Client: My target is a ketosteroid isomerase-like protein from Actinomycetes: MGDNEDFERDFLPRFIDSLRAFHDGDPEPHIALWSSHDPVTLFAIRGMRSTGAEALTETFRRVARWFSDVADYRWELIASNVAGDSAYTVCIERYAVAVEGRPPEQFEVRSTHLFRREDGRWRAVHRHADRQPLEPTGGAAVSGR

My starting design is a 74-residue minibinder: SEALRAELRDLEAQLRDVYDQMYAAFLLFFGLAPDDPTPDDQFDPEKQFDEYEPLYEQKVELKAQIAAVEAKLQ

A model of the two together, with the target as the first chain:
């Protein structure tokens, strides 16, 4: 088929936009870019994990409800590679999100994604993300949490 | 009109209380609550979802009720 989606030019910009929408409380564009074919896995902050496309879809819908009013969503690509029908990205994601009516909380997240091309279209199949601790501005360093 | 304004004040007070509870749950969920020492390997996200989801539903309902009262006051 001559209609293969290009990873860096075509897919990745849509994937990044979908993550911005997710952090603004709309998970559906992001869900649509994940594979519906197992195995599909998620390691998220606070040690959360989901296994399976159905469970991960439910997790995305539930987690998106916690986010609103995303500001300044930035995707810093550290590394990526495309090899045949497989790809990965290593990124730092930075954003501010708020619970409605409250000051925004700052997040810096290190993430790795794995992707697979299915029928000419790229899909996410794995995300590993952990929050990077921020340096305290005058409080004690967090230890033992 | 006075009854509607009283109803609006009551609904707004209920919504503020729901927001306070949602914020507390948000801080726990994302590990931002300074008085919760739960390590990540002992964190149970399903408990936090169970606590948060009814609050989210209450928020949606209260906002709809407030909008309906505000429309009557116009």

How does it sit?

Consultant: Every structure and binding effect here is computed, not measured. The binder uses two helices and the loop between them. Its F26, F29, F30 and F49 gather around target W66, reaching a hydrophobic patch that includes I45, M48, V99 and F107. Its loop holds target R46 through T38, D40 and F43. Binder E46 and E53 form salt bridges with target R62.

Client: Should I expect F29G+D40M+Y52F+K59P in the binder to boost binding?

Consultant: No, expect a steep decline. No reliable pose emerges. Glycine removes the ring lying against target M48 and W66, methionine cannot form a salt bridge with target R46, and proline may disrupt helix 2. This step cannot separate the causes.

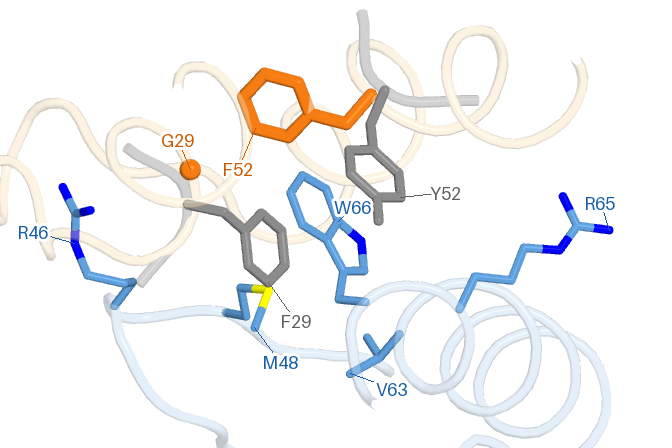
F29G and Y52F laid onto the earlier pose, with old side chains gray, new ones orange, and target R46, M48, R65 and W66 blue. Each close-up shows one of several predicted models, with close polar atoms joined by dashes; a bond that most other predictions lack is treated as absent in the text.

Client: Is Q48E+F49M+D50Y+E53V a gain or a loss?

Consultant: A predicted loss. In the current lead, F49 rests against target R62, V63 and W66, and E53 pairs with that arginine. The variant's placement is uncertain, but removing two acids near target R62 may hurt.

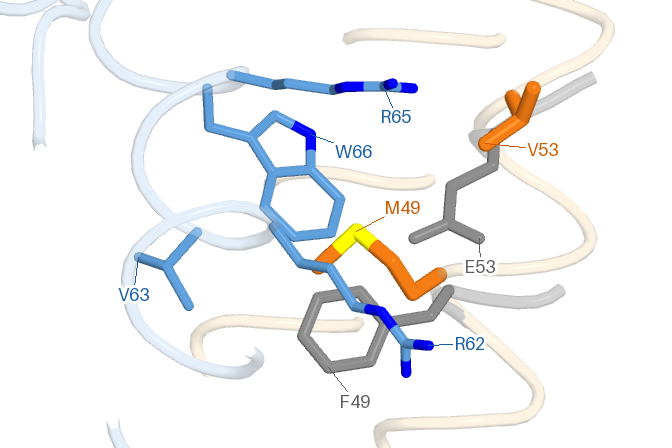
F49M and E53V beside target R62, V63, R65 and W66.

Client: F30W+L32K+A33E+D40W and the current lead bind about equally. True or false?

Consultant: False; predicted binding is far worse. Binder F30 normally nestles among target I45, W66, F67 and F107, and binder L32 also meets F107. Extra bulk and charge may fit poorly there, though there is no dependable pose to check.

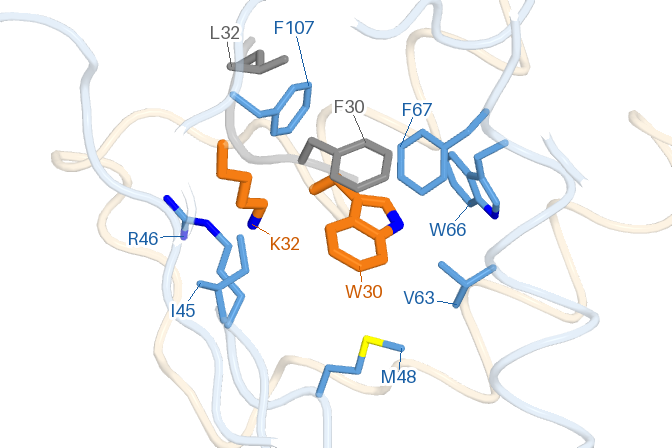
F30W and L32K near target I45, W66, F67 and F107.

Client: Should I expect D40L+E46A to help binding?

Consultant: No, expect a decline. The original acids pair with target R46 and R62, which leucine and alanine cannot do. That is a plausible cause, although the variant has no clear placement.

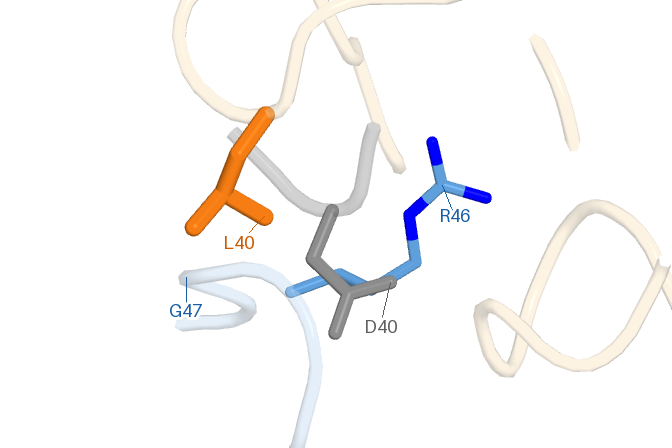
D40L beside target R46 and G47.

Client: In your view, is Y23E+F29Q a gain or a loss?

Consultant: A large predicted loss, with no trustworthy pose. Binder Y23 hydrogen-bonds to target E105, which a glutamate might repel. Glutamine also puts a polar group where binder F29 covers target M48 and W66.

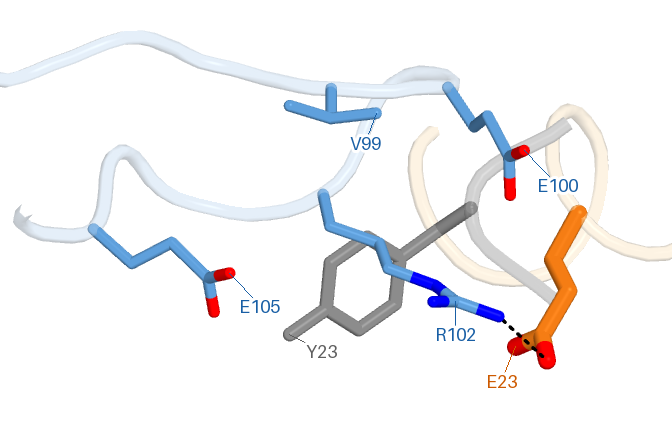
Y23E near target V99, E100, R102 and E105.

Client: Y23L+A25V binds about as well as the current lead. True or false?

Consultant: False; it is predicted to bind worse. Binder L23 meets target V99 instead of R102 and E105, and V25 loses alanine's contact with target W66. Binder F26 also leaves target V99 and E105. New contacts elsewhere apparently fail to compensate.

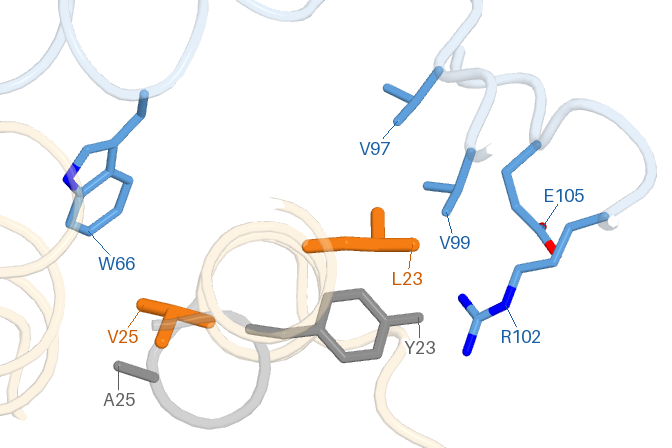
Y23L and A25V with target W66, V99, R102 and E105.

Client: Should I expect a boost from F29Y+D36K+D40E+F49Y?

Consultant: No, expect a large drop. Both phenylalanines lie against target W66, and burying added hydroxyls can be costly. The loop by target R46 changes too, and without a credible pose the cause stays open.

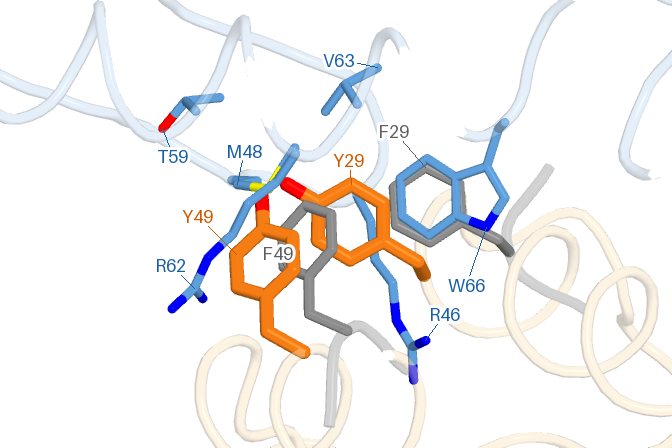
F29Y and F49Y near target M48, R62, V63 and W66.

Client: Would you call F30R+E46K a gain or a loss?

Consultant: A heavy predicted loss. The variant cannot be placed reliably, but it would put a charge in the hydrophobic site of binder F30 and turn an acidic partner of target R62 positive. Both look unfavorable.

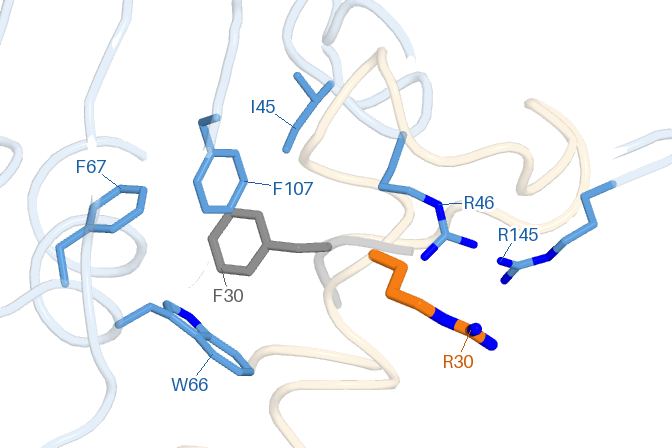
F30R laid onto the earlier pose, among target I45, W66, F67 and F107.

Client: Y23H+Y52F is about level with the current lead. True or false?

Consultant: False; it is predicted to bind better and becomes the current lead. Binder H23 stays against target R102 without tyrosine's hydrogen bond to E105. Binder F52 trades a hydrogen bond to target R65's backbone for packing against that residue, and still meets W66. Neither hydroxyl seems essential, but either edit could supply the gain.

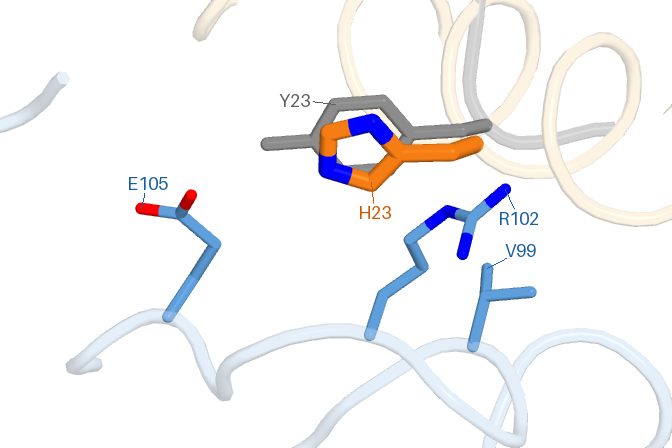
Y23H beside target V99, R102 and E105.

Client: Should I expect Q48S+E53D to improve on that?

Consultant: No, expect little change. The shorter side chains keep the same partners: target W66 for serine, and target R62 and R65 for aspartate. Binder E57 gains a salt bridge to target R65 without evident benefit, and the current lead stays.

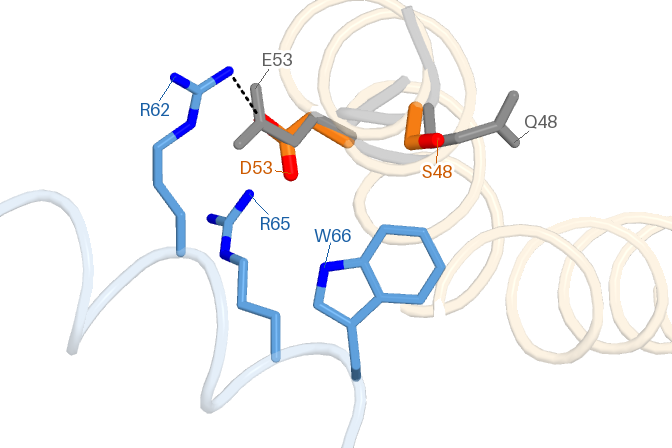
E53D and Q48S with target R62, R65 and W66.

Client: Is R16E+E46V a gain or a loss?

Consultant: Seemingly neither; the prediction is a wash. Binder R16 only grazes target R102, whereas E16 forms a salt bridge and a backbone hydrogen bond with it. Valine drops the bridge to target R62, but binder D50 picks one up, perhaps compensating. Neither edit is kept.

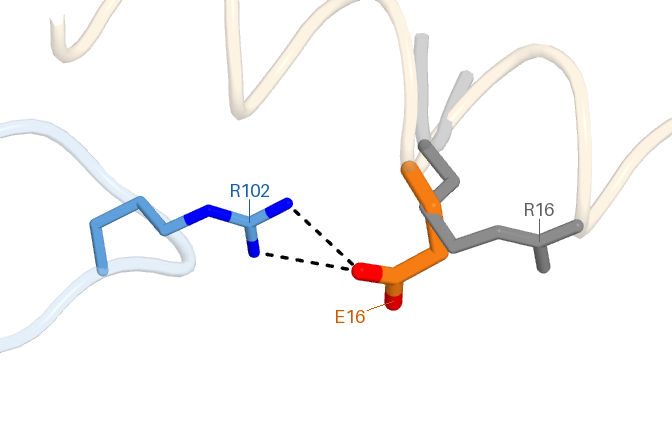
R16E beside target R102.

Client: R16Y+E46Q and the current lead bind about equally. True or false?

Consultant: True, as predicted, so the current lead stands. Binder Y16 gains a backbone hydrogen bond to target R102, while Q46 gives up the salt bridge and merely brushes target R62. That bridge again looks dispensable.

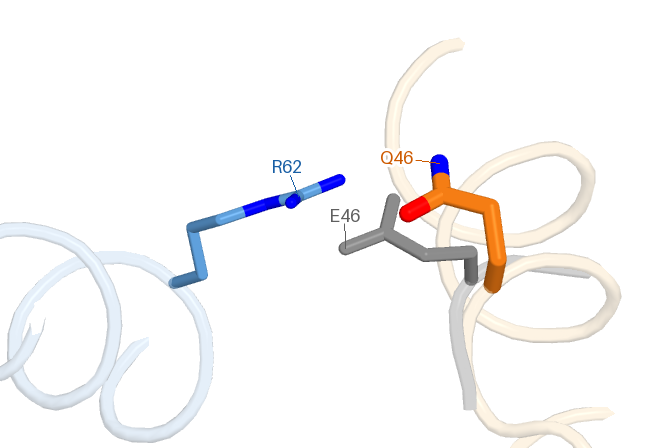
E46Q beside target R62.

Client: Should I expect P45Y+Q48S+E53D+E61A to boost binding?

Consultant: Yes, a boost is predicted, and all four edits enter the current lead. Where proline meets only target M48, binder Y45 lies against G47 and M48 and hydrogen-bonds to the backbone of target R49. Binder S48 and D53 keep their partners, and position 61 has no lasting contact before or after. Since Q48S+E53D alone is neutral, the tyrosine's reach along the target strand is the likeliest explanation, though it is not isolated.

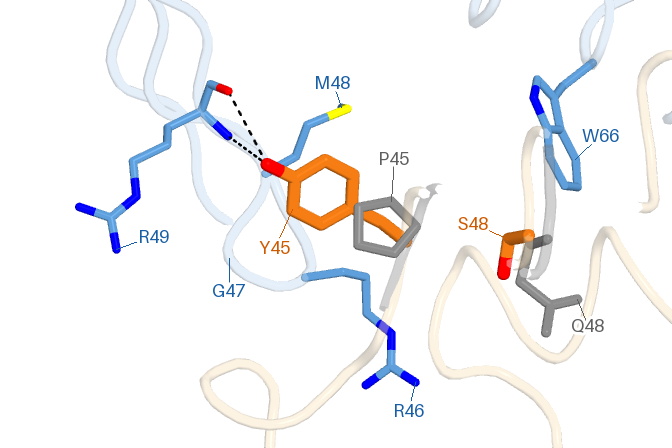
P45Y and Q48S with target G47, M48, R49 and W66.

Client: Is Y19I+L27G+L32S+F49L a gain or a loss, in your view?

Consultant: A large predicted loss, with no settled pose. The replaced residues touch target E100, E105, F107 and the W66 patch. Shrinking them all probably strips away packing, and glycine may loosen helix 1.

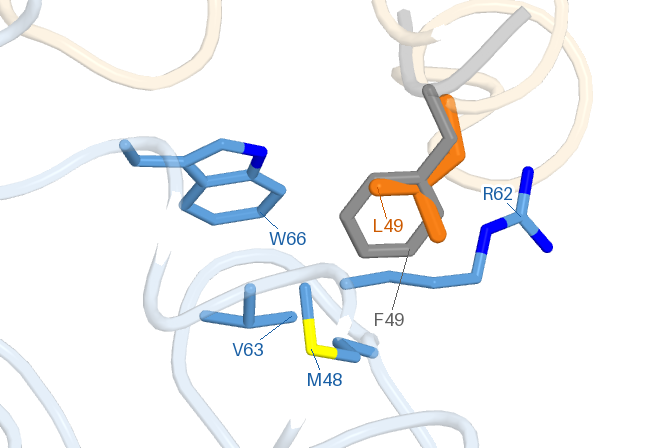
F49L near target M48, R62, V63 and W66.

Client: F29Y+F43Q roughly matches the current lead. True or false?

Consultant: False; modelled binding is weaker. Binder Y29 keeps target W66 but loses M48, and the backbone hydrogen bonds from binder positions 28 and 29 to target R46 disappear. Binder Q43 still leans on R46, as phenylalanine does. The added hydroxyl may shift the end of helix 1, but either edit could be responsible.

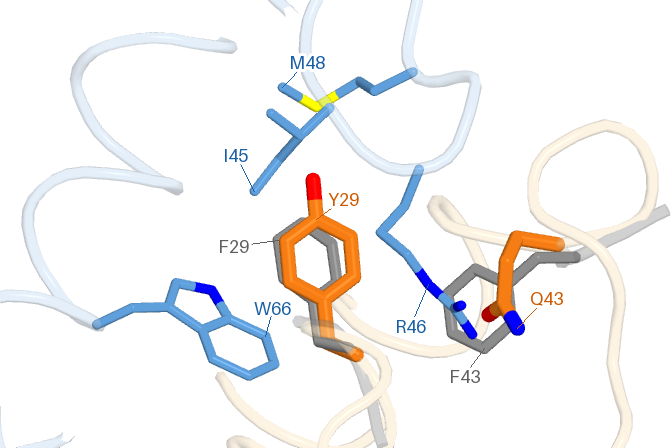
F29Y and F43Q with target I45, R46, M48 and W66.

Client: Should I expect L28E+Y56Q to strengthen binding?

Consultant: No, expect a sharp decline. Binder E28 keeps its backbone hydrogen bond to target R46 and adds a salt bridge. However, Q56 scarcely reaches target R65, where tyrosine rests, and binder M22 and F26 lose target V99 and A98, respectively. The lost packing may outweigh the new charge pair.

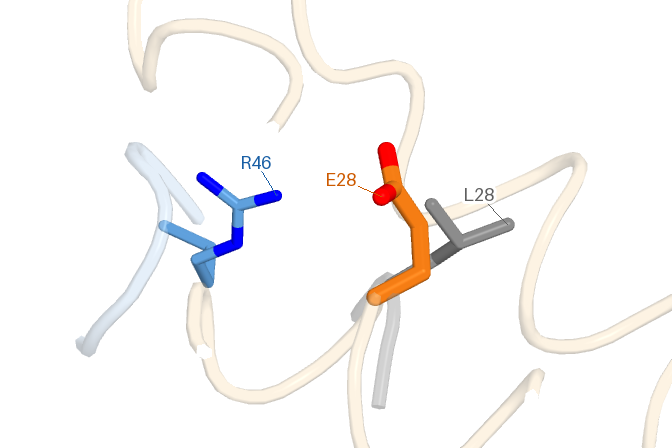
L28E beside target R46.

Client: Would you call F29M+F49Y a gain or a loss?

Consultant: A predicted wash, so neither is kept. Binder M29 holds target W66 but lets go of M48 and R46, while Y49 keeps all of phenylalanine's partners. Tyrosine therefore seems tolerable at 49, suggesting that the earlier loss involving F49Y owes more to its companions.

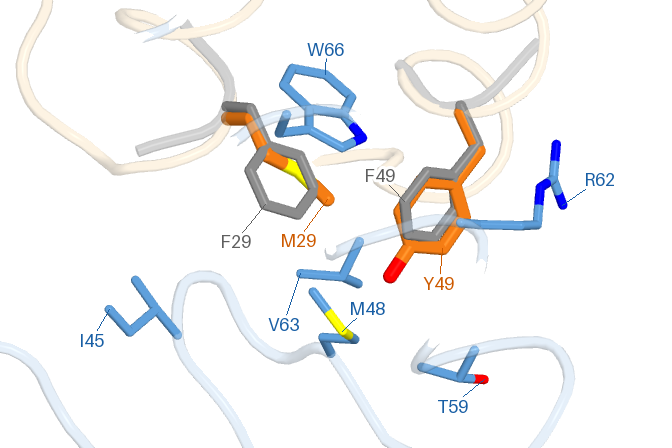
F49Y and F29M near target M48, R62, V63 and W66.

Client: F49M+K59M and the current lead bind about equally. True or false?

Consultant: False; the variant is predicted to bind better and becomes the current lead. Binder M49 stays against target R62 and adds a backbone hydrogen bond to it, but leaves M48, V63 and W66. Binder M59 replaces a salt bridge to target E100 with packing. These contacts do not readily explain the gain. F49M also appears in an earlier losing combination, so it cannot take the credit alone.

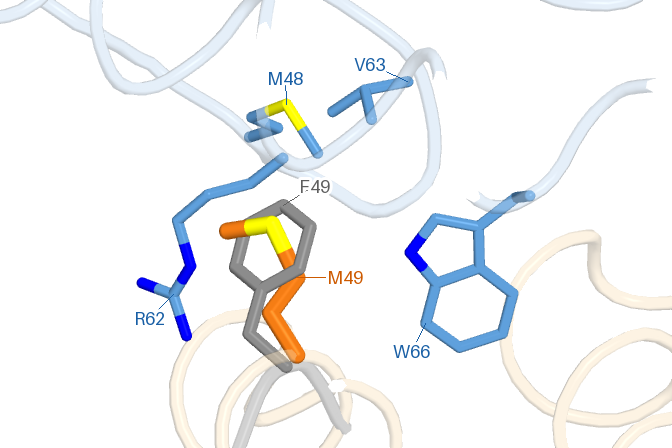
F49M with target M48, R62, V63 and W66.

Client: Should I expect A25K+L28K to boost binding?

Consultant: No, expect about the same, so the current lead stays. Binder K25 still touches target W66, and K28 keeps the backbone hydrogen bond to target R46, which needs no particular side chain. Binder D36 loses its salt bridge to R46 at no apparent cost.

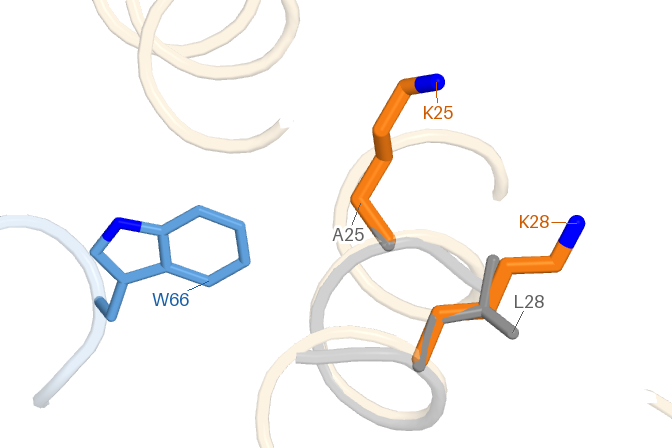
A25K and L28K with target W66.

Client: Which design is best overall?

Consultant: The one carrying Y23H+P45Y+Q48S+F49M+Y52F+E53D+K59M+E61A: SEALRAELRDLEAQLRDVYDQMHAAFLLFFGLAPDDPTPDDQFDYEKSMDEFDPLYEQMVALKAQIAAVEAKLQ

It is predicted to bind far better than the start, and its interface is modelled with confidence.

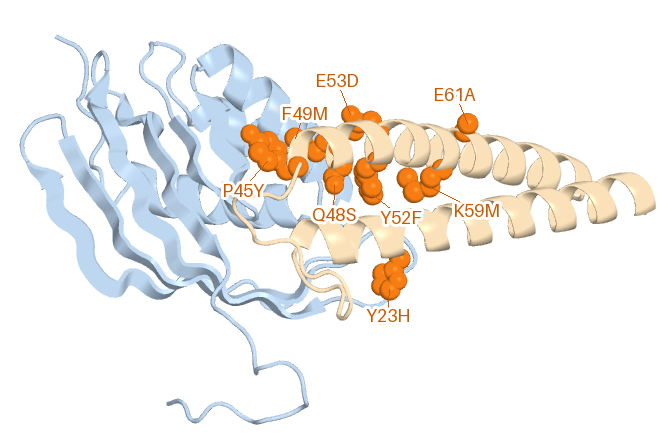
The final complex, with the target pale blue, the binder pale orange and side chains that differ from the start as orange spheres.

Client: What does this target want from a binder?

Consultant: The predictions favor a hydrophobic center: binder F26, F29, F30 and F52 around target W66, with L32 against target F107. Around it they favor acids facing the target's arginines, with binder D20 at R102, D40 at R46, and D50, D53 and E57 at R62 and R65. Binder E46 seems replaceable by neutral residues when neighboring acids remain.

The improved designs also have histidine at binder position 23, tyrosine at 45 reaching the target strand, and methionines at 49 and 59, while retaining Y56 against target R65. These edits come in groups, so their individual value is inferred. Position 49 appears to accept phenylalanine, tyrosine or methionine, and 29 tolerates methionine.

The predictions disfavor combinations that put glycine, glutamine or tyrosine at binder position 29, put tryptophan or arginine at 30, make 32 polar, replace D40, or introduce glycine or proline within a helix. They also caution against counting on an extra salt bridge, especially when packing is lost along the way.